# Redesigning a minibinder for a 2Fe-2S protein

The target is a 2Fe-2S iron-sulfur cluster-binding protein from Enterobacteriaceae.

Target sequence: NDPSLRHKVIFAKSGREEIWTTDKGTLLNFGEKLGVKMPSGCRVGQCGSCSTKVIAGNVQHLNGVEPSDEGAWLTCQCIPAGDITIDA

Starting minibinder: SRHRRELRELRELFERLVREGAPMSEILRVLFRLIDLSFSVVSSPEKKRHIRRMRRFVLLRAAIGDEEMVIRVIAGFIKRVDRDIDEYLARQ

Backbone model:
């Protein structure tokens, strides 16, 4: 068994589609490495500037961080919980 | 708009205070003004709750002398307020 998670992430605004794996880190890090324009700020889940809408699918937040708004997630502190489409 | 002017003034003040090594109390006063501005354009209970948690986090980090974290969170919050103002104006 491979302990790595593998999930498809569609970046709807940029038109990118890639497989996220556990070693890619947070959604924010993943998108940045792909060259996707991602809003960012404090990177600790507090400022809210990385908040991004999830169009389809689910994410899981890390380190006790809660969503900053309905239907929007803090990409600097979340990872996919399955295949997702995000507004980025 | 008056919101955009106020945000610009607060961002410029923040940047100057950080550059000059101003006391943390002055930097926190900018945070409080940014929160007031944000609350004037945000109606979502979820957004307000998150902003209040952010305020508590910053005050706690300031109390233990973690000035880098305080500055980092406030800089990021300025970007959030900019987006909040844009969303507010789009609804007008």
């Amino acid at each position: 068994n491979d302990p790595s998670l593998r999930h498809k992430v569609i970046f709807a605004k940029s038109g990118r589609e890639e497989i996220w794996t556990t070693d890619k880190g947070t959604l924010l890090n993943f998108g940045e490495k792909l060259g996707v324009k991602m809003p960012s700020g404090c990177r600790v889940g507090q400022c809210g500037s990385c908040s991004t809408k999830v169009i389809a699918g689910n994410v899981q937040h890390l380190n006790g961080v809660e969503p900053s708004d309905e239907g929007a997630w803090l990409t600097c502190q979340c990872i996919p919980a399955g295949d997702i489409t995000i507004d980025a | 708009s008056r919101h955009r002017r106020e945000l610009r003034e607060l961002r410029e003040l923040f940047e100057r205070l950080v550059r000059e090594g101003a006391p943390m109390s002055e930097i926190l006063r900018v945070l409080f003004r940014l929160i007031d501005l944000s609350f004037s354009v945000v109606s979502s209970p979820e957004k307000k709750r998150h902003i209040r948690r952010m305020r508590r986090f910053v005050l706690l980090r300031a109390a233990i002398g973690d000035e880098e974290m305080v500055i980092r969170v406030i800089a990021g919050f300025i970007k959030r307020v900019d987006r909040d103002i844009d969303e507010y104006l789009a609804r007008q």

Every structure here is modeled, so each effect on binding is a prediction, not a measurement.

## 1. E46A, K47E and R83N

Do E46A, K47E and R83N improve binding, or are they a liability?

Result: They are a large predicted liability, and no reliable complex emerges. In the starting design, binder Glu46 and Lys47 both lie against target Asp69, while binder Arg83 hydrogen-bonds to the backbone of target Ser49 and Ser51. K47E swaps a salt bridge for likely repulsion, and asparagine lacks arginine's reach, but the effects can't be separated. The starting design remains the incumbent, the best so far.

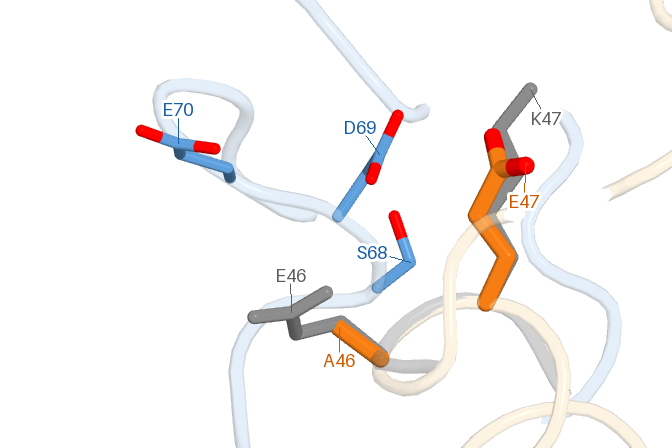
E46A and K47E, overlaid on the incumbent's pose near target Ser68, Asp69 and Glu70, with old side chains gray, new ones orange and target residues blue. In every panel, a dashed line is a polar contact in that particular model; the text goes by what most predictions agree on, which may be fewer bonds.

## 2. F57A, V73R and R80N

How does predicted affinity change with F57A, V73R and R80N?

Result: It falls steeply, and the variant's placement is uncertain. Binder Phe57 and Val73 normally flank target Gln46, and binder Arg80 hydrogen-bonds to the backbone of target Cys47. Shrinking two side chains while putting a long, charged one into a packed site may undo that fit.

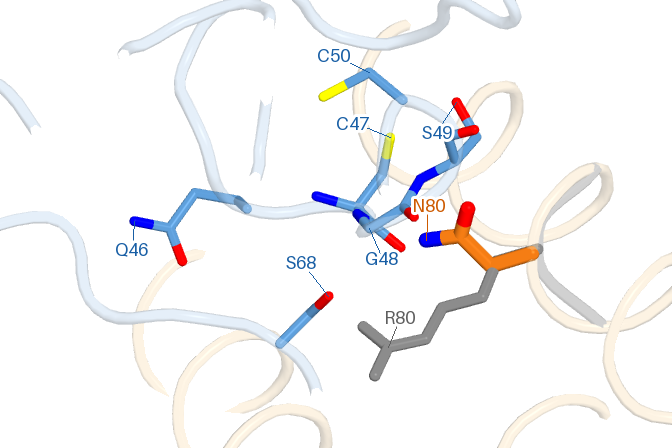
R80N, overlaid on the incumbent's pose beside target Gln46 through Cys50 and Ser68.

## 3. E46L

Is binding impaired by E46L?

Result: Not at all; predicted binding is enhanced. On the binder's third helix, Glu46 puts a negative charge beside target Asp69. Leucine removes it and nestles against target Ser68, Asp69 and Glu70. Binder Arg80 also gains a salt bridge to that aspartate and a hydrogen bond to target Ser68, while binder Arg83 reaches the backbone of target Gly48. Less repulsion and broader packing probably both help. This variant becomes the incumbent.

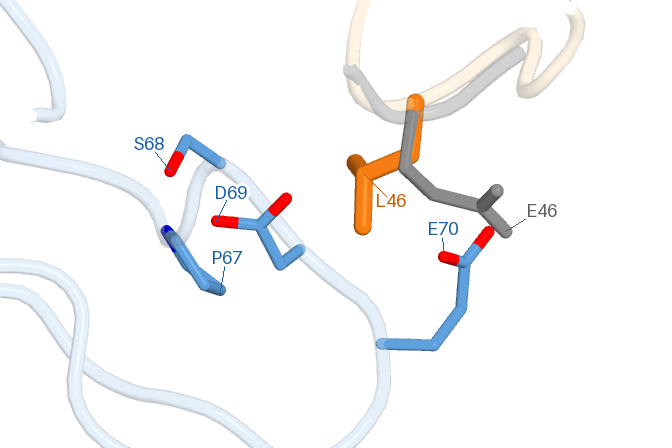
E46L beside target Pro67, Ser68, Asp69 and Glu70.

## 4. G76W

Does G76W hurt binding to the target?

Result: Yes, predicted binding suffers badly, with no trustworthy docking. Gly76, on the binder's fourth helix, just grazes target Gly41, Cys42, Cys47 and Ser49. Having no side chain may let the helix approach this loop closely, leaving little room for tryptophan.

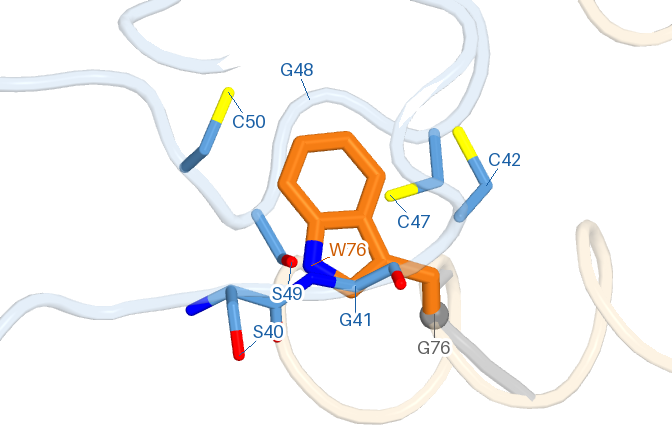
G76W, overlaid on the incumbent's pose near target Gly41, Cys42, Cys47 and Ser49.

## 5. G76A, K79E and R83D

If we introduce G76A, K79E and R83D, does binding go down?

Result: Yes, it is predicted to drop sharply, and the binder finds no convincing position. Binder Lys79 and Arg83 ordinarily hydrogen-bond to the target backbone, the first at Ser40 and the second at Gly48, Ser49 and Ser51. Acidic side chains can't donate such bonds. With those changes alongside it, alanine's own effect is unknown.

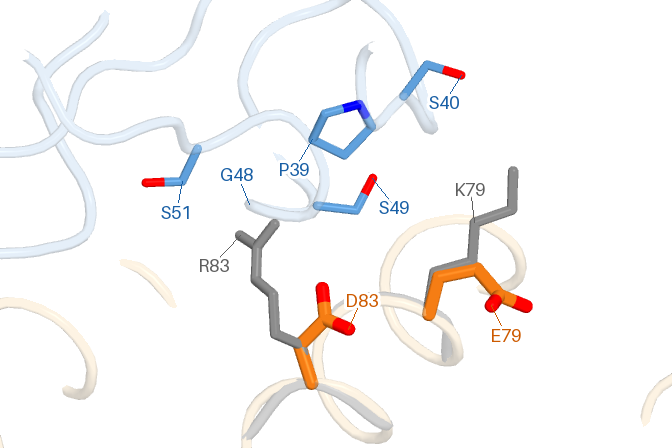
R83D and K79E, overlaid on the incumbent's pose near target Ser40, Gly48, Ser49 and Ser51.

## 6. L46M, K79R and R80Q

Are L46M, K79R and R80Q an improvement or a liability?

Result: They are a major liability in the model. Binder Arg79 keeps the bond to target Ser40, and binder Met46 trades target Ser68 for Pro67. Binder Gln80 loses arginine's bonds to target Gly48, Ser68 and Asp69, and binder Lys47 lets go of that aspartate too. Losing both salt bridges plausibly matters, although binder Ser44 gains a hydrogen bond there.

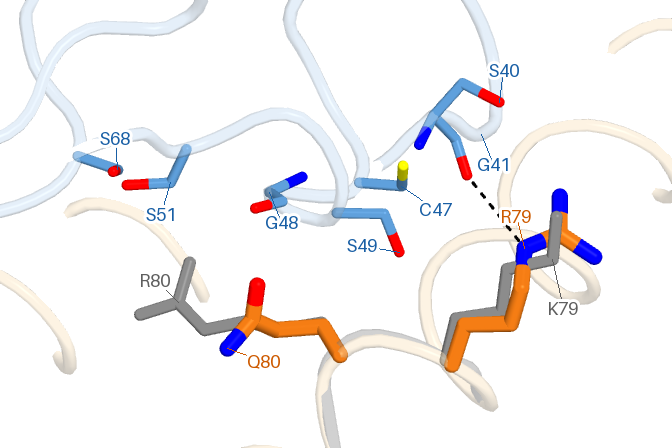
R80Q and K79R near target Ser40, Gly48, Ser49 and Ser68.

## 7. L46M, F57I and K79I

What happens to predicted affinity with L46M, F57I and K79I?

Result: It falls a long way. Binder Met46 covers target Pro67 through Glu70, and binder Ile57 still meets target Gln46. Binder Ile79 rests on target Ser49 but can't replace lysine's hydrogen bond to target Ser40, and binder Val73 slips off target Cys42. These modest shifts don't fully explain so large a drop.

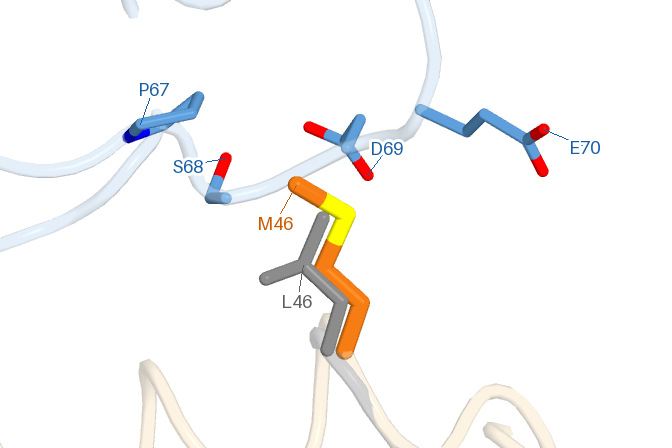
L46M beside target Pro67 through Glu70.

## 8. R53Y

Does R53Y impair binding?

Result: Yes, predicted binding is severely impaired. Binder Arg53 forms a salt bridge with target Glu66, whereas tyrosine only leans on it. Binder Phe57 and Arg72 gain contacts, but binder Arg80 loses its bonds to target Gly48, Ser68 and Asp69. The bulky ring may shift the binder enough to disturb that network.

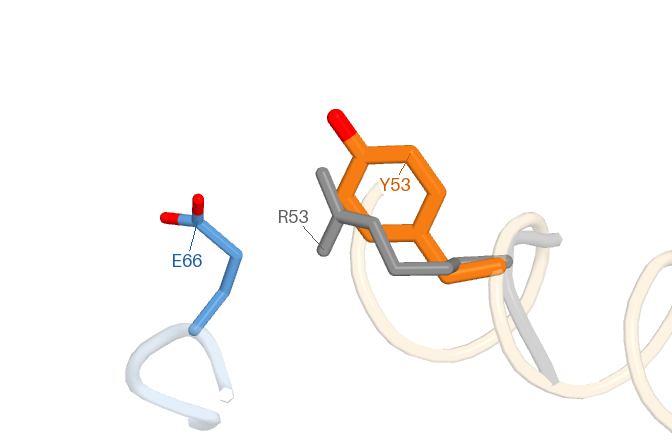
R53Y beside target Glu66.

## 9. H50W, M54S and R80L

Would H50W, M54S and R80L hurt binding?

Result: Yes, modeled binding suffers greatly. Binder Trp50 gives up histidine's bond to target Gly45, but spreads over more surface and bonds to the backbone of target Glu66. Binder Ser54 replaces packing against target Gln46 with a hydrogen bond. Binder Leu80, however, can't maintain arginine's polar links to target Gly48, Ser68 and Asp69, which may outweigh the gains.

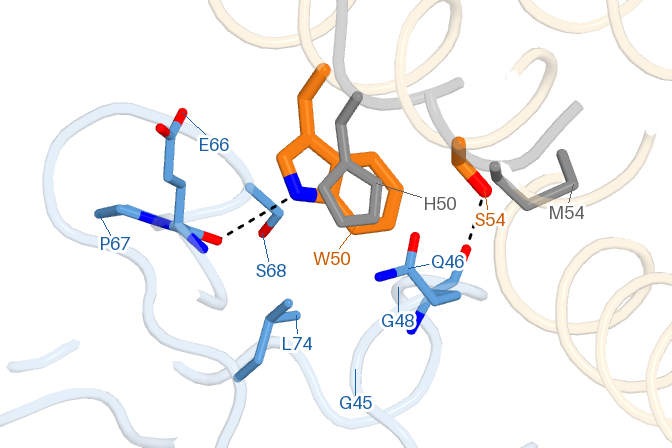
H50W and M54S near target Gly45, Gln46, Glu66, Ser68 and Leu74.

## 10. R53S

Does binding go down with R53S?

Result: No, it holds about steady in the prediction, and the incumbent stays. Serine gives up the salt bridge to target Glu66 and only brushes target Gln46, so that bridge looks dispensable. Binder Arg80 loses hydrogen bonds but keeps its salt bridge to target Asp69, which may be why serine is tolerated where tyrosine is not.

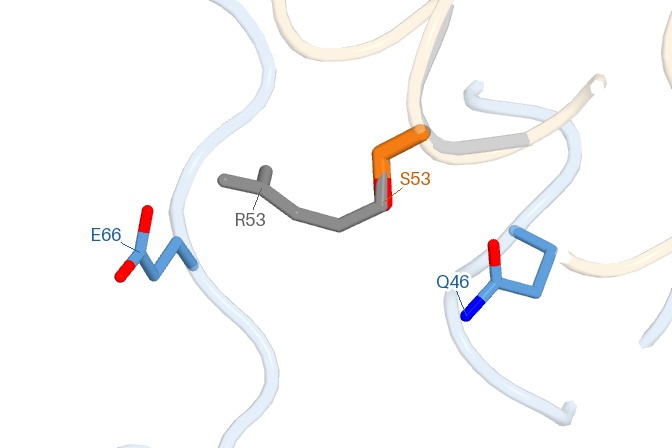
R53S with target Gln46 and Glu66.

## 11. G76Y

Does G76Y improve binding, or is it a liability?

Result: It's a serious predicted liability. Tyrosine presses on target Gly41, Cys42 and Cys47, and new contacts appear elsewhere, including a salt bridge from binder Arg49 to target Glu66. But binder Lys79 loses target Ser40, binder Val73 loses target Cys42, and binder Lys47 no longer packs against target Asp69. As with tryptophan, a ring here seems to disrupt a close fit.

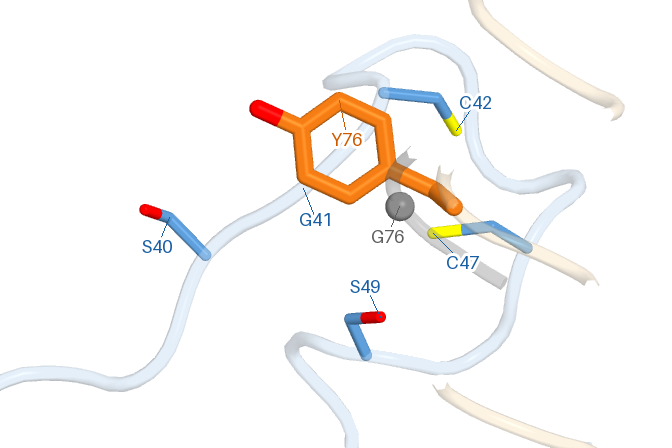
G76Y against target Gly41, Cys42 and Cys47.

## 12. I35V, L60E and R61H

How does predicted affinity respond to I35V, L60E and R61H?

Result: It rises. Position 35 lies on the binder's second helix and positions 60 and 61 on its third, and none touches the target consistently before or after. Binder Val73 even loses contact with target Cys42, so the contacts don't explain the gain. All three changes join E46L in the new incumbent.

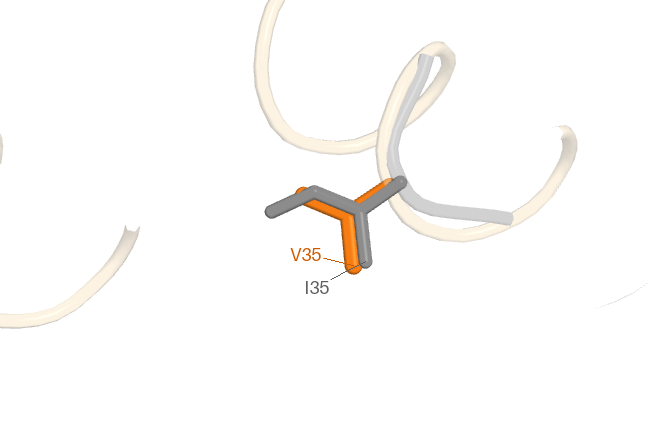
I35V, with no target residue near enough to show.

## 13. L46I

Is binding impaired by L46I?

Result: Yes, it is predicted to weaken. Isoleucine keeps target Asp69 and Glu70 but misses Ser68. Binder His50 moves its hydrogen bond from target Gln46 to Gly45, and binder Gly76 and Arg80 lose bonds to target Ser49 and Gly48, respectively. Isoleucine branches nearer the backbone than leucine, so shape appears to matter as well as hydrophobicity.

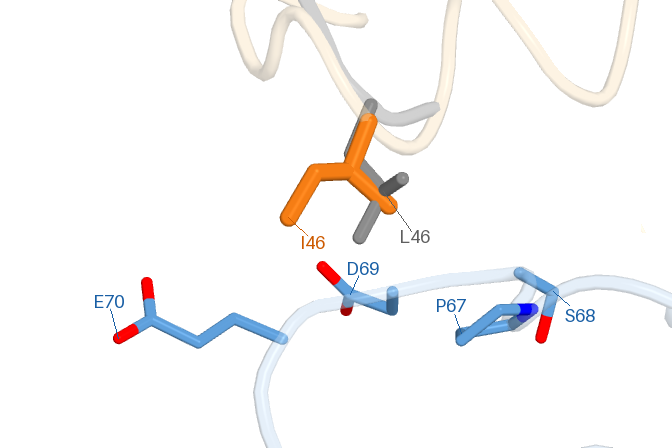
L46I beside target Pro67 through Glu70.

## 14. R49L

Does R49L harm binding to the target?

Result: Yes, predicted binding suffers heavily, and no dependable complex forms. In the incumbent, binder Arg49 makes a salt bridge with target Glu66, which leucine cannot do. This lone change suggests the charge pairing matters, though the uncertain structure leaves the mechanism open.

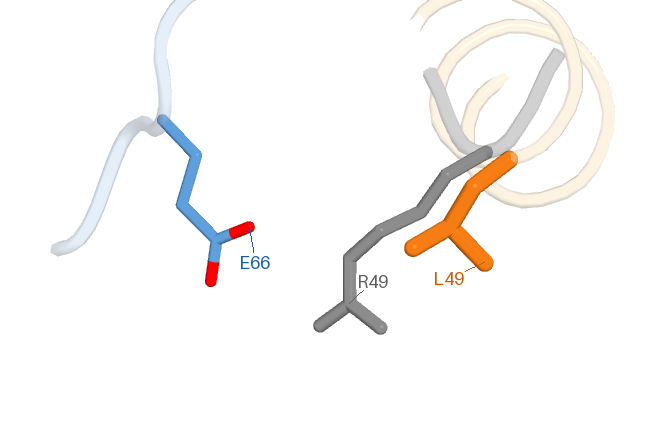
R49L, overlaid on the incumbent's pose beside target Glu66.

## 15. V73M, K79S and R80L

If we make V73M, K79S and R80L, does binding go down?

Result: Yes, the prediction drops steeply, and the docking is unreliable. Methionine may crowd the spot where binder Val73 meets target Gln46 and Cys47. Serine is probably too short to reach target Ser40, and leucine removes the polar tip of binder Arg80. Any of these could contribute.

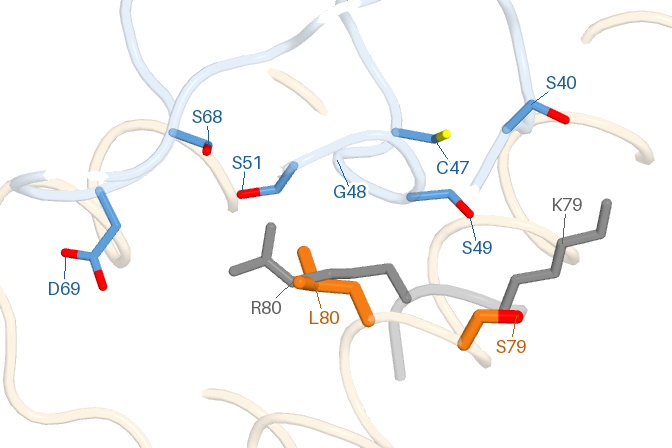
R80L and K79S near target Ser40, Gly48, Ser49, Ser68 and Asp69.

## 16. L46R, F57E and R80Q

Do L46R, F57E and R80Q help, or are they a liability?

Result: They are a large predicted liability, leaving the binder's position unresolved. Arginine at binder position 46 might seem to suit target Asp69 and Glu70, but it displaces a well-fitting leucine. Meanwhile, glutamate replaces the ring against target Gln46, and glutamine can't form binder Arg80's salt bridge. The blame can't be divided.

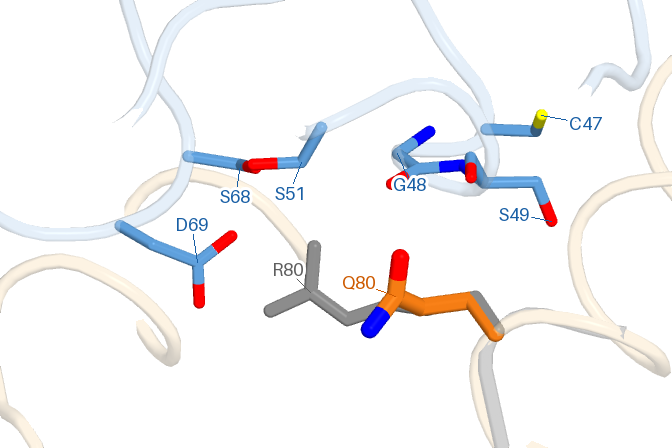
R80Q, overlaid on the incumbent's pose near target Gly48, Ser49, Ser68 and Asp69.

## 17. L46F

How does L46F change predicted affinity?

Result: It holds roughly steady, so the incumbent keeps leucine. Phenylalanine retains target Ser68, Asp69 and Glu70 and adds Pro67. Binder Arg83 gains a salt bridge to target Asp69, while binder Val73 loses target Cys47. The site seems to accept a larger hydrophobic group without rewarding it.

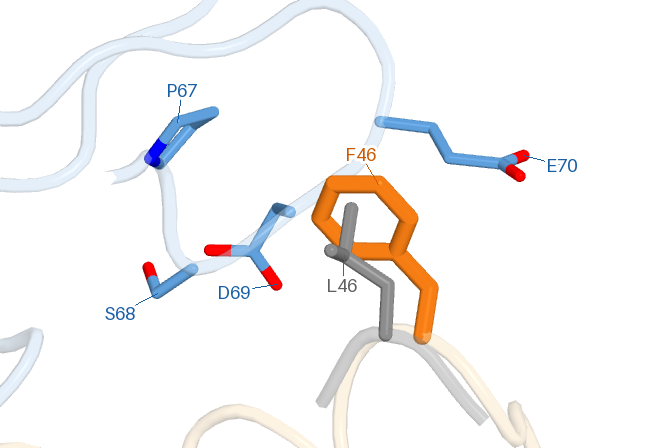
L46F beside target Pro67 through Glu70.

## 18. R72H, K79Y and R80E

Is binding impaired by R72H, K79Y and R80E?

Result: Yes, greatly, according to the model, which offers no credible arrangement. These changes remove positive side chains that meet target Cys42, Ser40 and Asp69, respectively. Binder Glu80 would also put a negative charge near that aspartate, a plausible cause that this variant doesn't isolate.

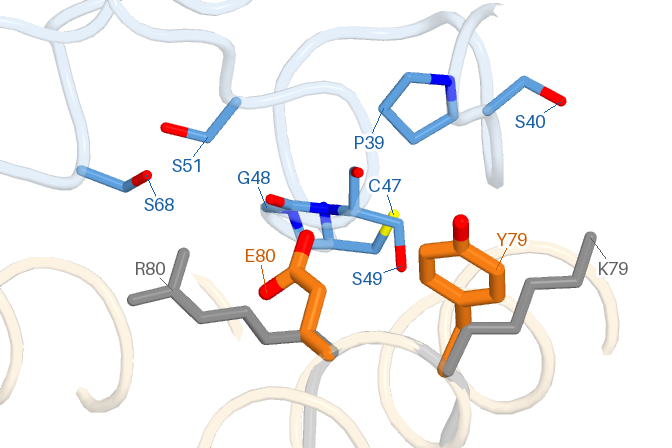
R80E and K79Y, overlaid on the incumbent's pose near target Ser40, Gly48, Ser49 and Ser68.

## 19. K47D, R49K and M54L

Do K47D, R49K and M54L hurt binding?

Result: Yes, predicted binding suffers badly. Binder Asp47 faces target Asp69 with a like charge where a salt bridge used to be. Binder Lys49 stays positive but scarcely reaches target Glu66, and binder Leu54 contacts target Cys47 instead of Gln46. Binder Arg80 also loses hydrogen bonds. Poorer pairing with the acidic loop is a likely contributor.

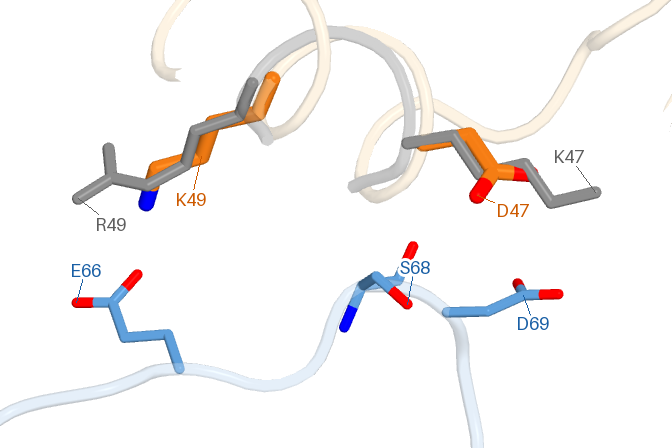
K47D and R49K near target Glu66, Ser68 and Asp69.

## What this target wants

The best design is variant 12, carrying I35V, E46L, L60E and R61H. It is predicted to bind far better than the start, with a confidently modeled interface.

Final sequence: SRHRRELRELRELFERLVREGAPMSEILRVLFRLVDLSFSVVSSPLKKRHIRRMRRFVLEHAAIGDEEMVIRVIAGFIKRVDRDIDEYLARQ

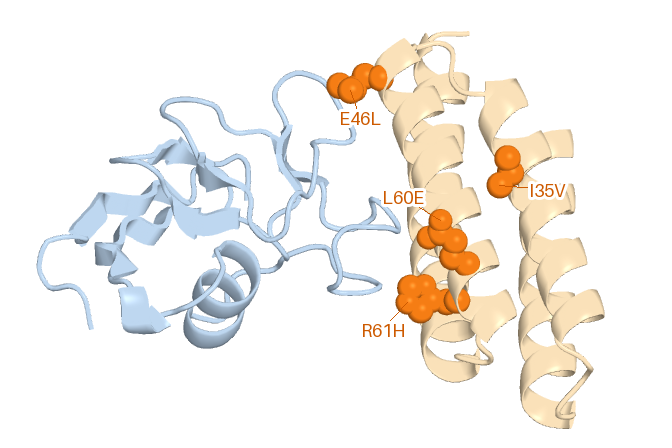
The final complex, with the target pale blue, the binder pale orange and the changed side chains as orange spheres.

Along the target's acidic loop, Glu66 to Glu70, the predictions favor leucine or phenylalanine at binder position 46 over glutamate or isoleucine. They also favor binder Arg49 facing target Glu66 and binder Lys47 facing target Asp69. Binder position 53 tolerates serine but not tyrosine.

Along the target's cysteine-rich loop, they favor glycine at binder position 76 and long hydrogen-bond donors at Lys79, Arg80 and Arg83. Binder Arg80 links both target loops, and every variant replacing it fares far worse, though always alongside other changes. Binder His50, Met54, Phe57 and Val73 surround target Gln46, while binder Met69 and Arg72 cover target Val44 and Cys42; none of these is tested alone.

Above all, the predictions argue against acidic side chains near target Asp69, large rings at binder position 76, and trading well-placed polar bonds for extra packing.